# Binder substitutions against sigma-70 region 4

The target is region 4 of sigma-70 from Gammaproteobacteria. Its binding site is helical, mixing glutamines and charged residues with nonpolar side chains.

Target sequence: MPRPPRNHLHDAMASLAKAQEQQQKTIDQHSKILQSQGQDIANLEAQVKDMRNNAIRAEVNSGVPTKVVAERYNVSPSRVSQIAPRRPN

Starting 94-residue minibinder: SDEDRREREEFERLGRQINQASDDLREARSRALQNISPDSFEAAREFIRLEARFLRYASRAFRDRSVSAAERALEAAQDAVEALDRLRSRVESQ

Co-folded model of the target and the binder:
Amino acid sequence: MPRPPRNHLHDAMASLAKAQEQQQKTIDQHSKILQSQGQDIANLEAQVKDMRNNAIRAEVNSGVPTKVVAERYNVSPSRVSQIAPRRPN
Amino acid sequence: SDEDRREREEFERLGRQINQASDDLREARSRALQNISPDSFEAAREFIRLEARFLRYASRAFRDRSVSAAERALEAAQDAVEALDRLRSRVESQ
């Protein structure tokens, strides 16, 4: 078996290239994790919206005036009416 | 070149800030959302939207190794911190 060449510059450049490749893989994994977390957070926003809307419907259905519900939930009265149309009485 | 090296170093600095912001926002969200009240739903949704925007820019920043995208991510993180402060104020006043 031939003796491997002893080239300290070549070995240093190879080590640097390997370290840079590993850093790139770590950065790519980071980007994918952040993207997945962003999607999960966007889904959470929709869940919080549904919880709010269900709570608004419950209050309107129990007879709380639209304006009072709007102030309590910090949304417009028009939006409350869209979420929970008043039953005719 | 020296310009390329400076830009890589700036990205790495901003990347560390992004990673710290990601951890801080996640932890703070977890605490802040445990007891949402009627008057804090919209503040919670605002914070969540801003955290999601931060994460999208942060993902792009790492994917592209982009100083510009990293700067946008940190701006969104600051907006999320301000929204989180508003959310905390509403929850604590209950």

Every structure and every effect on binding described here comes from computation rather than experiment. Each mutant is made from the best design so far, and residues belong to the binder unless marked as the target's.

## Arginine 45 to tyrosine

After changing arginine 45 to tyrosine, does the binder hold the target more or less avidly?

Result: Far less avidly, the prediction suggests. Arg45, in helix 2, touches target Val48 and forms a salt bridge with target Glu45. The mutant cannot be placed reliably, so a poor fit for the bulky ring is only an inference.

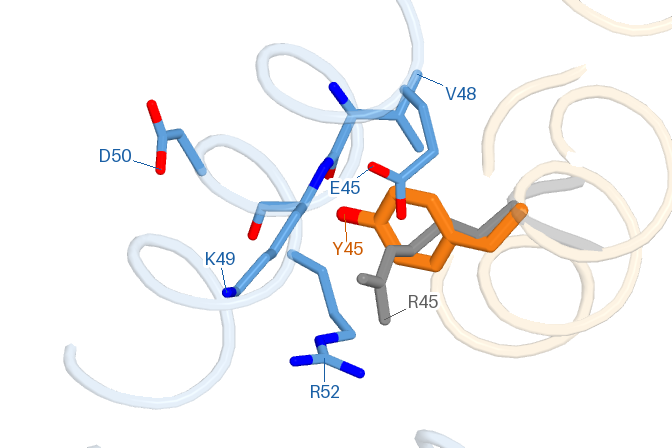
Arginine 45 (gray) to tyrosine (orange), overlaid on the earlier pose, with target Glu45, Val48, Lys49 and Arg52 (blue). Here and below, any dashes link polar atoms that lie close in one sampled model; the text goes by what most predictions agree on, which may be fewer bonds.

## Arginine 45 to leucine

Judge the arginine 45 to leucine mutant: does binding drop?

Result: No, predicted binding climbs, and this becomes the best design so far. Leucine gives up the salt bridge but still rests against target Val48 and Lys49. It probably helps by preserving nonpolar contact while removing a positive charge beside target Lys49 and Arg52.

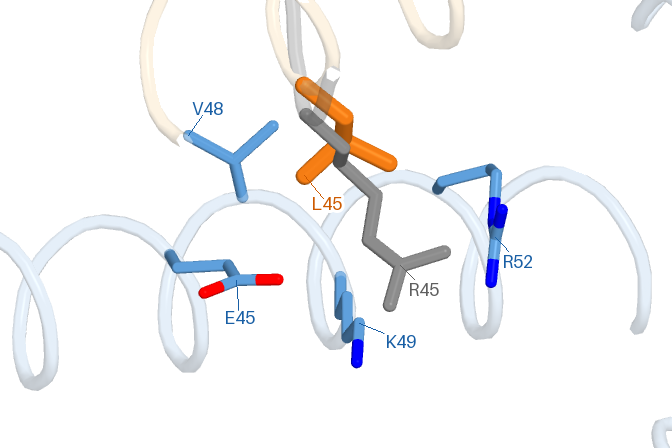
Arginine 45 to leucine, with target Glu45, Val48, Lys49 and Arg52.

## Arginine 29 to glutamine, glutamate 42 to lysine

Does arginine 29 to glutamine, with glutamate 42 to lysine, hurt or help?

Result: It hurts predicted binding badly. Arg29 lies against target Ile41 and Leu44, while Glu42 pairs with target Arg52. Lysine might repel that arginine, but the mutant has no dependable pose, and neither substitution can be blamed alone.

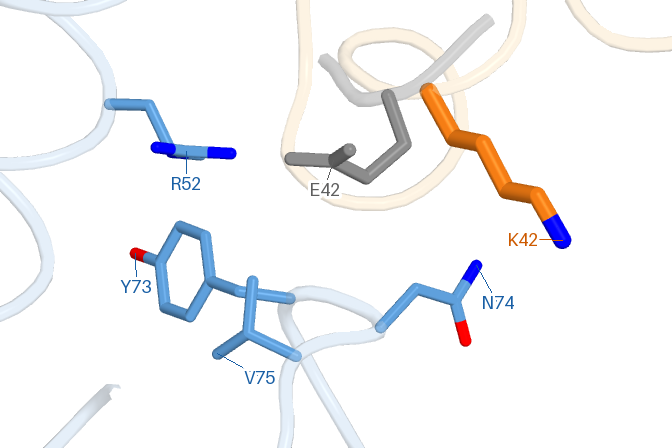
Glutamate 42 to lysine, with target Arg52, Asn74 and Val75.

## Arginine 88 to glutamate

How would you characterise the effect of arginine 88 to glutamate?

Result: Neutral, with computed binding essentially unaltered. Neither side chain at this helix 3 position makes lasting contact with the target, which probably explains why reversing the charge matters so little.

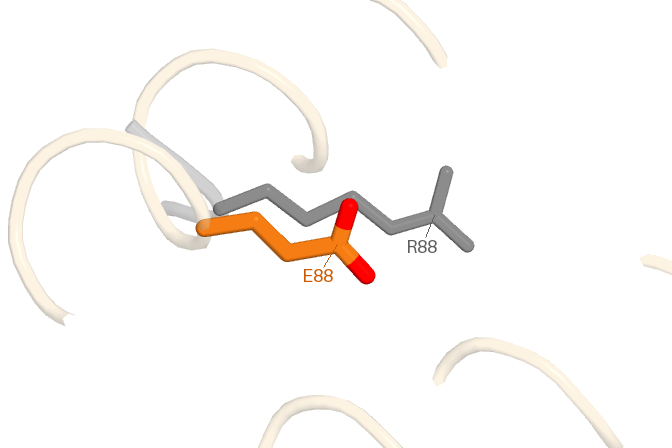
Arginine 88 to glutamate, with no target residue near enough to draw.

## Phenylalanine 41 to isoleucine, phenylalanine 62 to tyrosine

What happens to binding with phenylalanine 41 to isoleucine and phenylalanine 62 to tyrosine?

Result: It is predicted to rise, and both substitutions carry forward. Near one end of helix 2, Ile41 retains target Met51 and Arg52 but lets go of target Val48 and Tyr73. Near the other, Tyr62 retains target Ile27, His30 and Leu34, losing target Ser31. Elsewhere, Asn19 gains contact with target His30, and Ile36 with target Met51. The interface may settle better overall, though neither substitution earns separate credit.

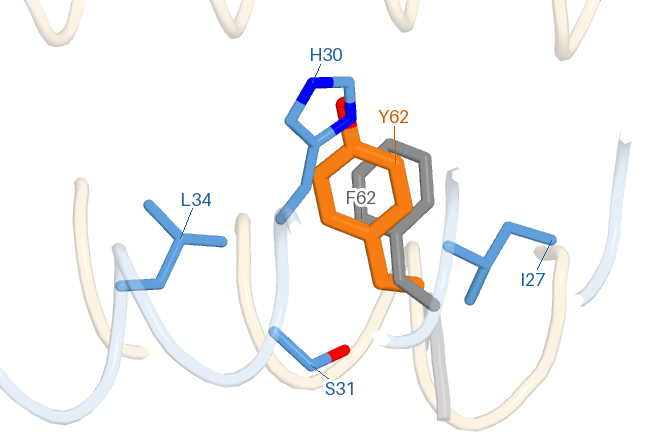
Phenylalanine 62 to tyrosine, with target Ile27, His30, Ser31 and Leu34.

## Proline 38 to methionine, tyrosine 62 to glutamine

Proline 38 to methionine plus tyrosine 62 to glutamine: keep or toss?

Result: Toss, as modelled binding worsens sharply. Pro38 meets target Ala55, and Tyr62 covers target Ile27, His30 and Leu34. No convincing complex emerges for the mutant. Losing the proline's rigidity, the aromatic surface or both could be responsible.

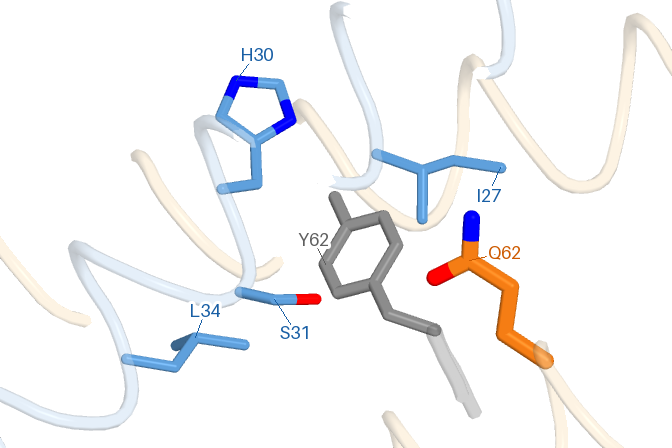
Tyrosine 62 to glutamine, overlaid on the earlier pose, with target Ile27, His30 and Leu34.

## Glutamate 12 to lysine

After changing glutamate 12 to lysine, is binding more or less avid?

Result: Apparently neither; predicted binding looks unchanged. Both side chains only graze target Gln23 from helix 1, and that uncharged neighbour gives little reason to prefer either charge.

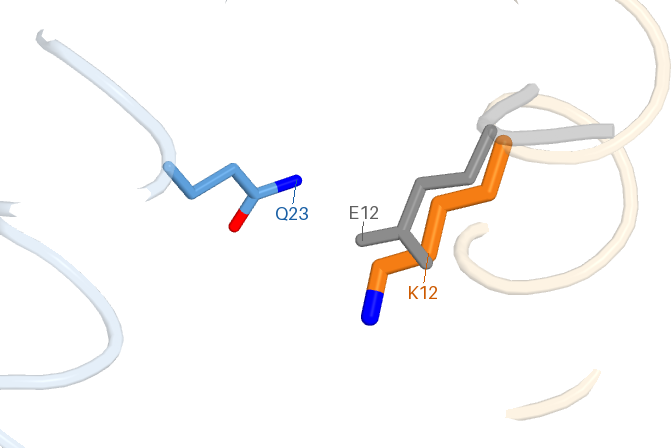
Glutamate 12 to lysine, with target Gln23.

## Glutamate 51 to phenylalanine, alanine 52 to lysine

Judge glutamate 51 to phenylalanine with alanine 52 to lysine: does binding drop?

Result: No, computed binding climbs, and both join the best design so far. In the middle of helix 2, Phe51 keeps contact with target Ile41 and adds target Gln37. Where alanine hardly reaches target Ile41, Lys52 lies against it and forms a salt bridge with target Glu45. Arg49 loses its own bridge to that glutamate, along with its proximity to the target's positive Lys49 and Arg52. Fuller packing and better-placed charge may both contribute.

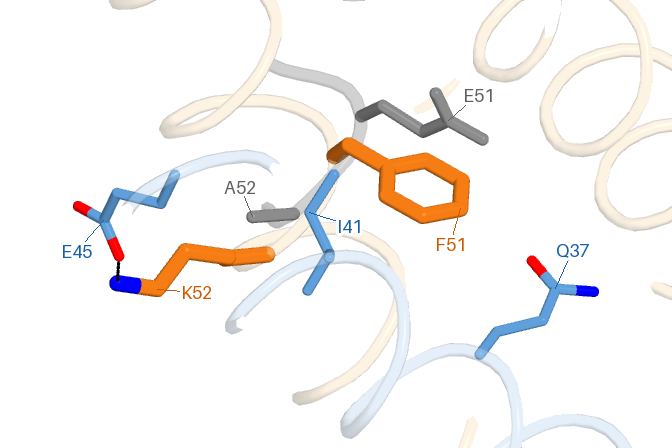
Glutamate 51 to phenylalanine and alanine 52 to lysine, with target Gln37, Ile41 and Glu45.

## Aspartate 39 to glutamate, lysine 52 to histidine

Does aspartate 39 to glutamate, with lysine 52 to histidine, hurt or help?

Result: It hurts modelled binding. Position 39 has no persistent contact in either form. His52 trades the salt bridge with target Glu45 for a hydrogen bond and loses target Ile41. The shorter, mostly neutral histidine is the likelier cause, although it is not tested alone.

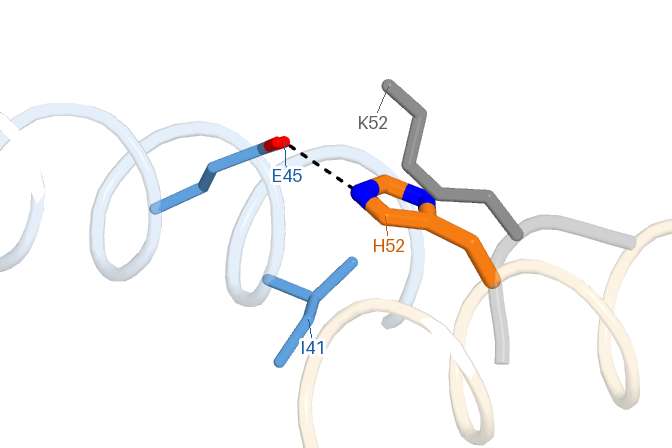
Lysine 52 to histidine, with target Ile41 and Glu45.

## Glutamate 42 to proline

How would you characterise the effect of glutamate 42 to proline?

Result: Favourable. Predicted binding improves, and proline is carried forward. Glu42, no longer paired with target Arg52, leans on target Asn74, whereas Pro42 meets target Tyr73. Proline often sits well against aromatic rings, and its location early in helix 2 may limit the usual cost to a helix.

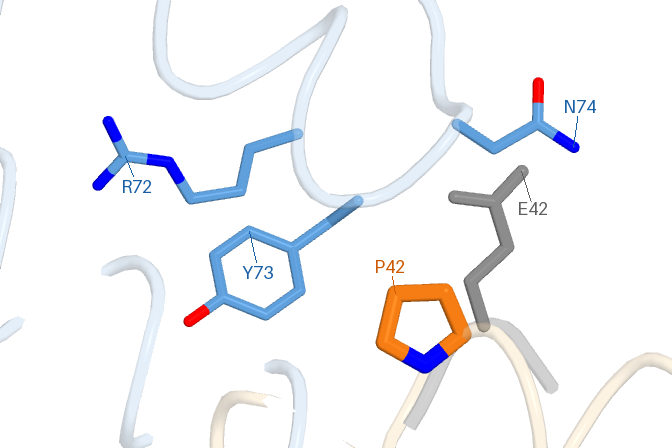
Glutamate 42 to proline, with target Arg72, Tyr73 and Asn74.

## Leucine 55 to tyrosine

What happens to binding in the leucine 55 to tyrosine mutant?

Result: It is expected to go down. Leu55, in helix 2, rests on target Gln37. Tyrosine adds a hydrogen bond there and reaches target Leu34, Gly38 and Ile41. However, Phe11 loses target Ile27, Asn19 loses target His30, and Ile48 loses target Ile41. The larger ring may gain local contacts by disturbing the wider fit.

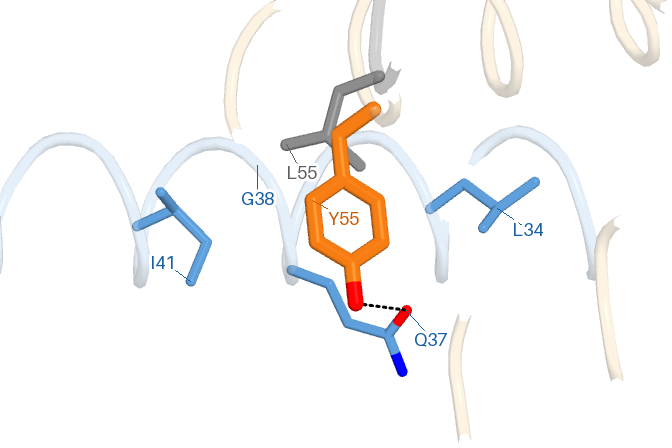
Leucine 55 to tyrosine, with target Leu34, Gln37, Gly38 and Ile41.

## Glycine 15 to threonine

Glycine 15 to threonine: keep or toss?

Result: Either, since computed binding is about the same; glycine stays. Both residues merely brush target His30 from helix 1, so the added side chain appears to supply little useful surface.

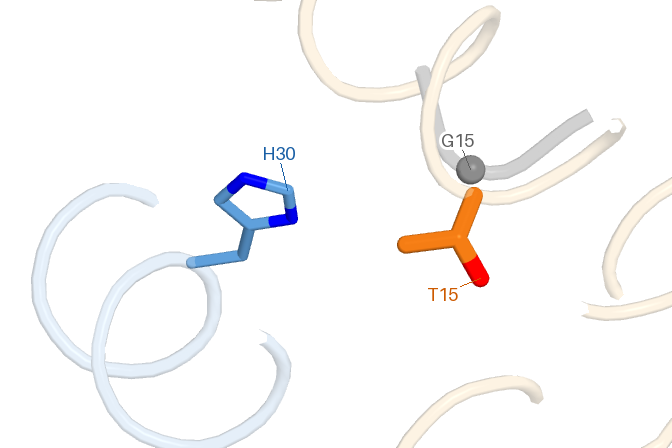
Glycine 15 to threonine, with target His30.

## Proline 42 to tyrosine

After changing proline 42 to tyrosine, does the binder bind more or less avidly?

Result: Less avidly, by prediction. Contact shifts from target Tyr73 back to target Asn74, the neighbour of the earlier glutamate. This supports the inference that proline's fit against the target's ring is useful.

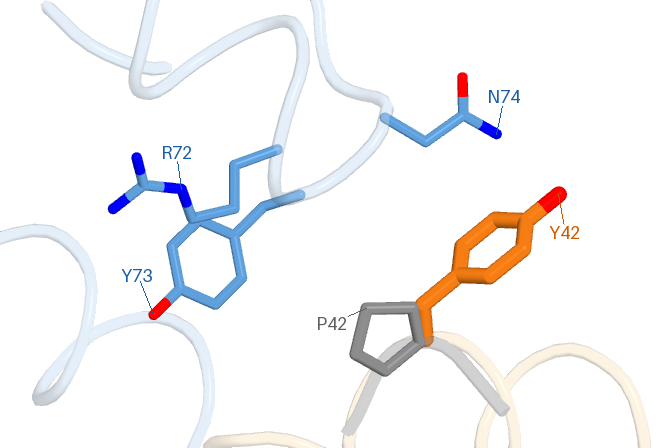
Proline 42 to tyrosine, with target Arg72, Tyr73 and Asn74.

## Serine 22 to threonine

Judge the serine 22 to threonine mutant: does binding drop?

Result: No, it holds steady in the model. Ser22, in helix 1, hydrogen bonds to target Gln37, while threonine only skims target Ile33, Leu34 and Gln37. That bond seems dispensable, although serine is retained.

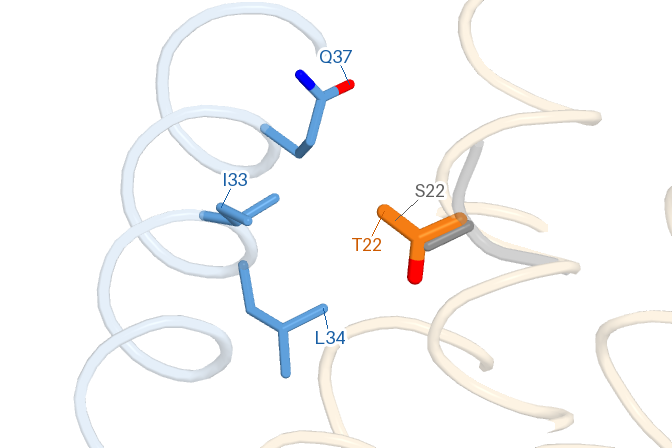
Serine 22 to threonine, with target Ile33, Leu34 and Gln37.

## Arginine 26 to tyrosine, aspartate 64 to glutamate

Does arginine 26 to tyrosine, with aspartate 64 to glutamate, hurt or help?

Result: Neither, as predicted binding barely moves, and the pair is left behind. Tyr26 preserves arginine's contact with target Gln37 and adds packing and a hydrogen bond with target Asp40. Position 64 has no steady partner either way. The contacts do not explain the lack of gain.

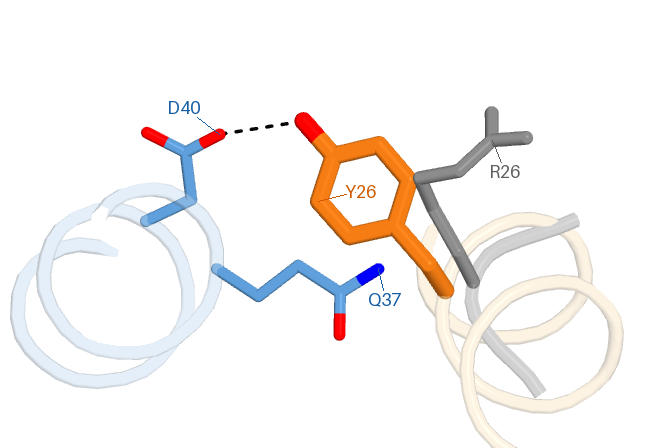
Arginine 26 to tyrosine, with target Gln37 and Asp40.

## Serine 22 to arginine, leucine 33 to phenylalanine

How would you characterise serine 22 to arginine with leucine 33 to phenylalanine?

Result: Neutral for modelled binding, so neither is adopted. Arg22 hydrogen bonds to target His30 instead of target Gln37 and stretches across target Ile33, Leu34 and Gln37. Phe33 keeps target Leu44 and adds target Val48. Tyr62 loses its hydrogen bond to target His30, possibly offsetting these additions.

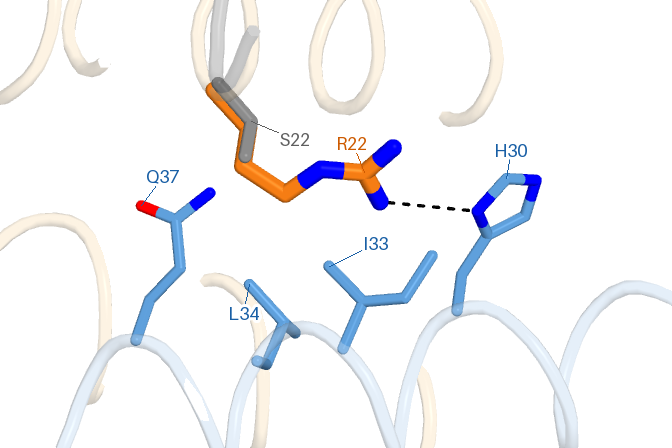
Serine 22 to arginine, with target His30, Ile33, Leu34 and Gln37.

## Serine 22 to arginine, arginine 29 to phenylalanine

What happens to binding with serine 22 to arginine and arginine 29 to phenylalanine?

Result: It is expected to stay put, and the best design so far stands. Both positions give up hydrogen bonds to target Gln37. Arg22 lies along target Ile33 and Gln37, while Phe29 keeps target Leu44 and adds target Ile41. New packing may roughly balance the lost bonds.

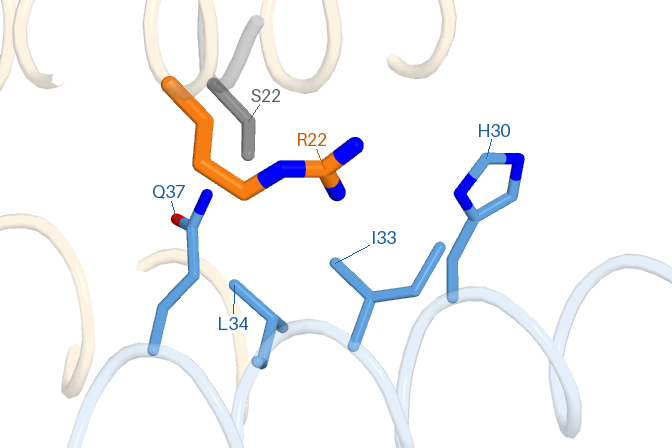
Serine 22 to arginine, beside target His30, Ile33, Leu34 and Gln37.

## Leucine 33 to glutamate

Leucine 33 to glutamate: keep or toss?

Result: Either, with predicted binding essentially unaffected; leucine stays. Both side chains contact target Leu44, and in the mutant Arg29 gains a salt bridge with target Asp40. Position 33 may be exposed enough to leave a charge in water.

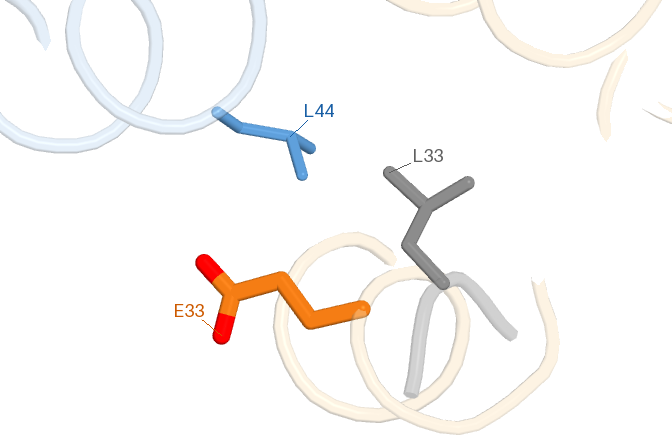
Leucine 33 to glutamate, with target Leu44.

## Leucine 55 to phenylalanine

After changing leucine 55 to phenylalanine, is binding more or less avid?

Result: Far less avid, according to the prediction. Phenylalanine leaves target Gln37 for target Leu34 and Gly38. Both rings tried here fare worse than leucine, suggesting limited room. Tyrosine may suffer less because it still engages target Gln37.

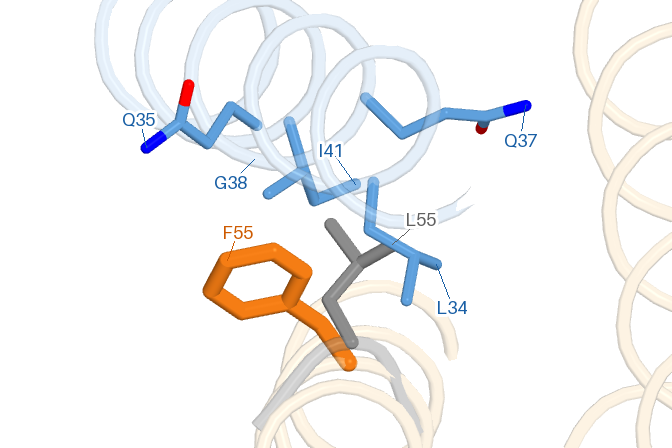
Leucine 55 to phenylalanine, with target Leu34, Gln37, Gly38 and Ile41.

## What this target wants from a binder

The best design overall carries Ile41, Pro42, Leu45, Phe51, Lys52 and Tyr62, all in helix 2. It is predicted to bind far better than the start, with a confidently modelled interface.

Final sequence: SDEDRREREEFERLGRQINQASDDLREARSRALQNISPDSIPAALEFIRLFKRFLRYASRAYRDRSVSAAERALEAAQDAVEALDRLRSRVESQ

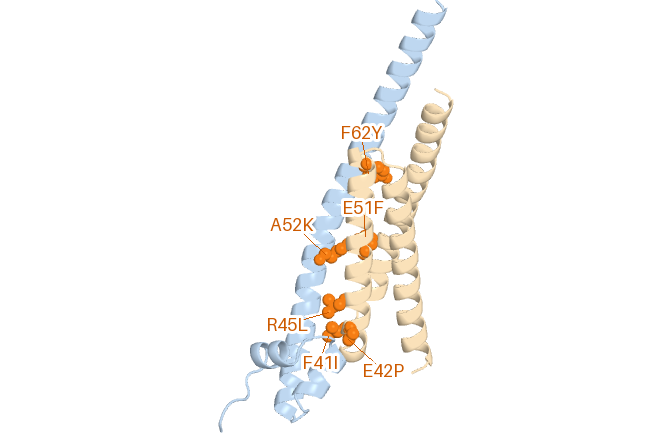
The final complex, with the target pale blue, the binder pale orange and substituted side chains as orange spheres.

The predictions favour a largely nonpolar face on helix 2. At one end, Ile41 meets target Met51, Arg52 and Tyr73, compact Pro42 joins it on that tyrosine, and aliphatic Leu45 covers target Val48. In the middle, Ile48, aromatic Phe51 and Lys52 gather around target Ile41, with the long, positive lysine also reaching target Glu45. Farther along, the models favour leucine at 55 against target Gln37 and an aromatic ring at 62 over target Ile27, His30 and Leu34. Several of these preferences rest on paired substitutions.

Helix 1 supplies supporting contacts and tolerates varied substitutions, but extra contacts there bring no clear computed gain. The predictions argue against tyrosine at 42 or 45 and either tested ring at 55. Less certainly, because each comes with a second substitution, they also disfavour lysine at 42, histidine at 52 and glutamine at 62.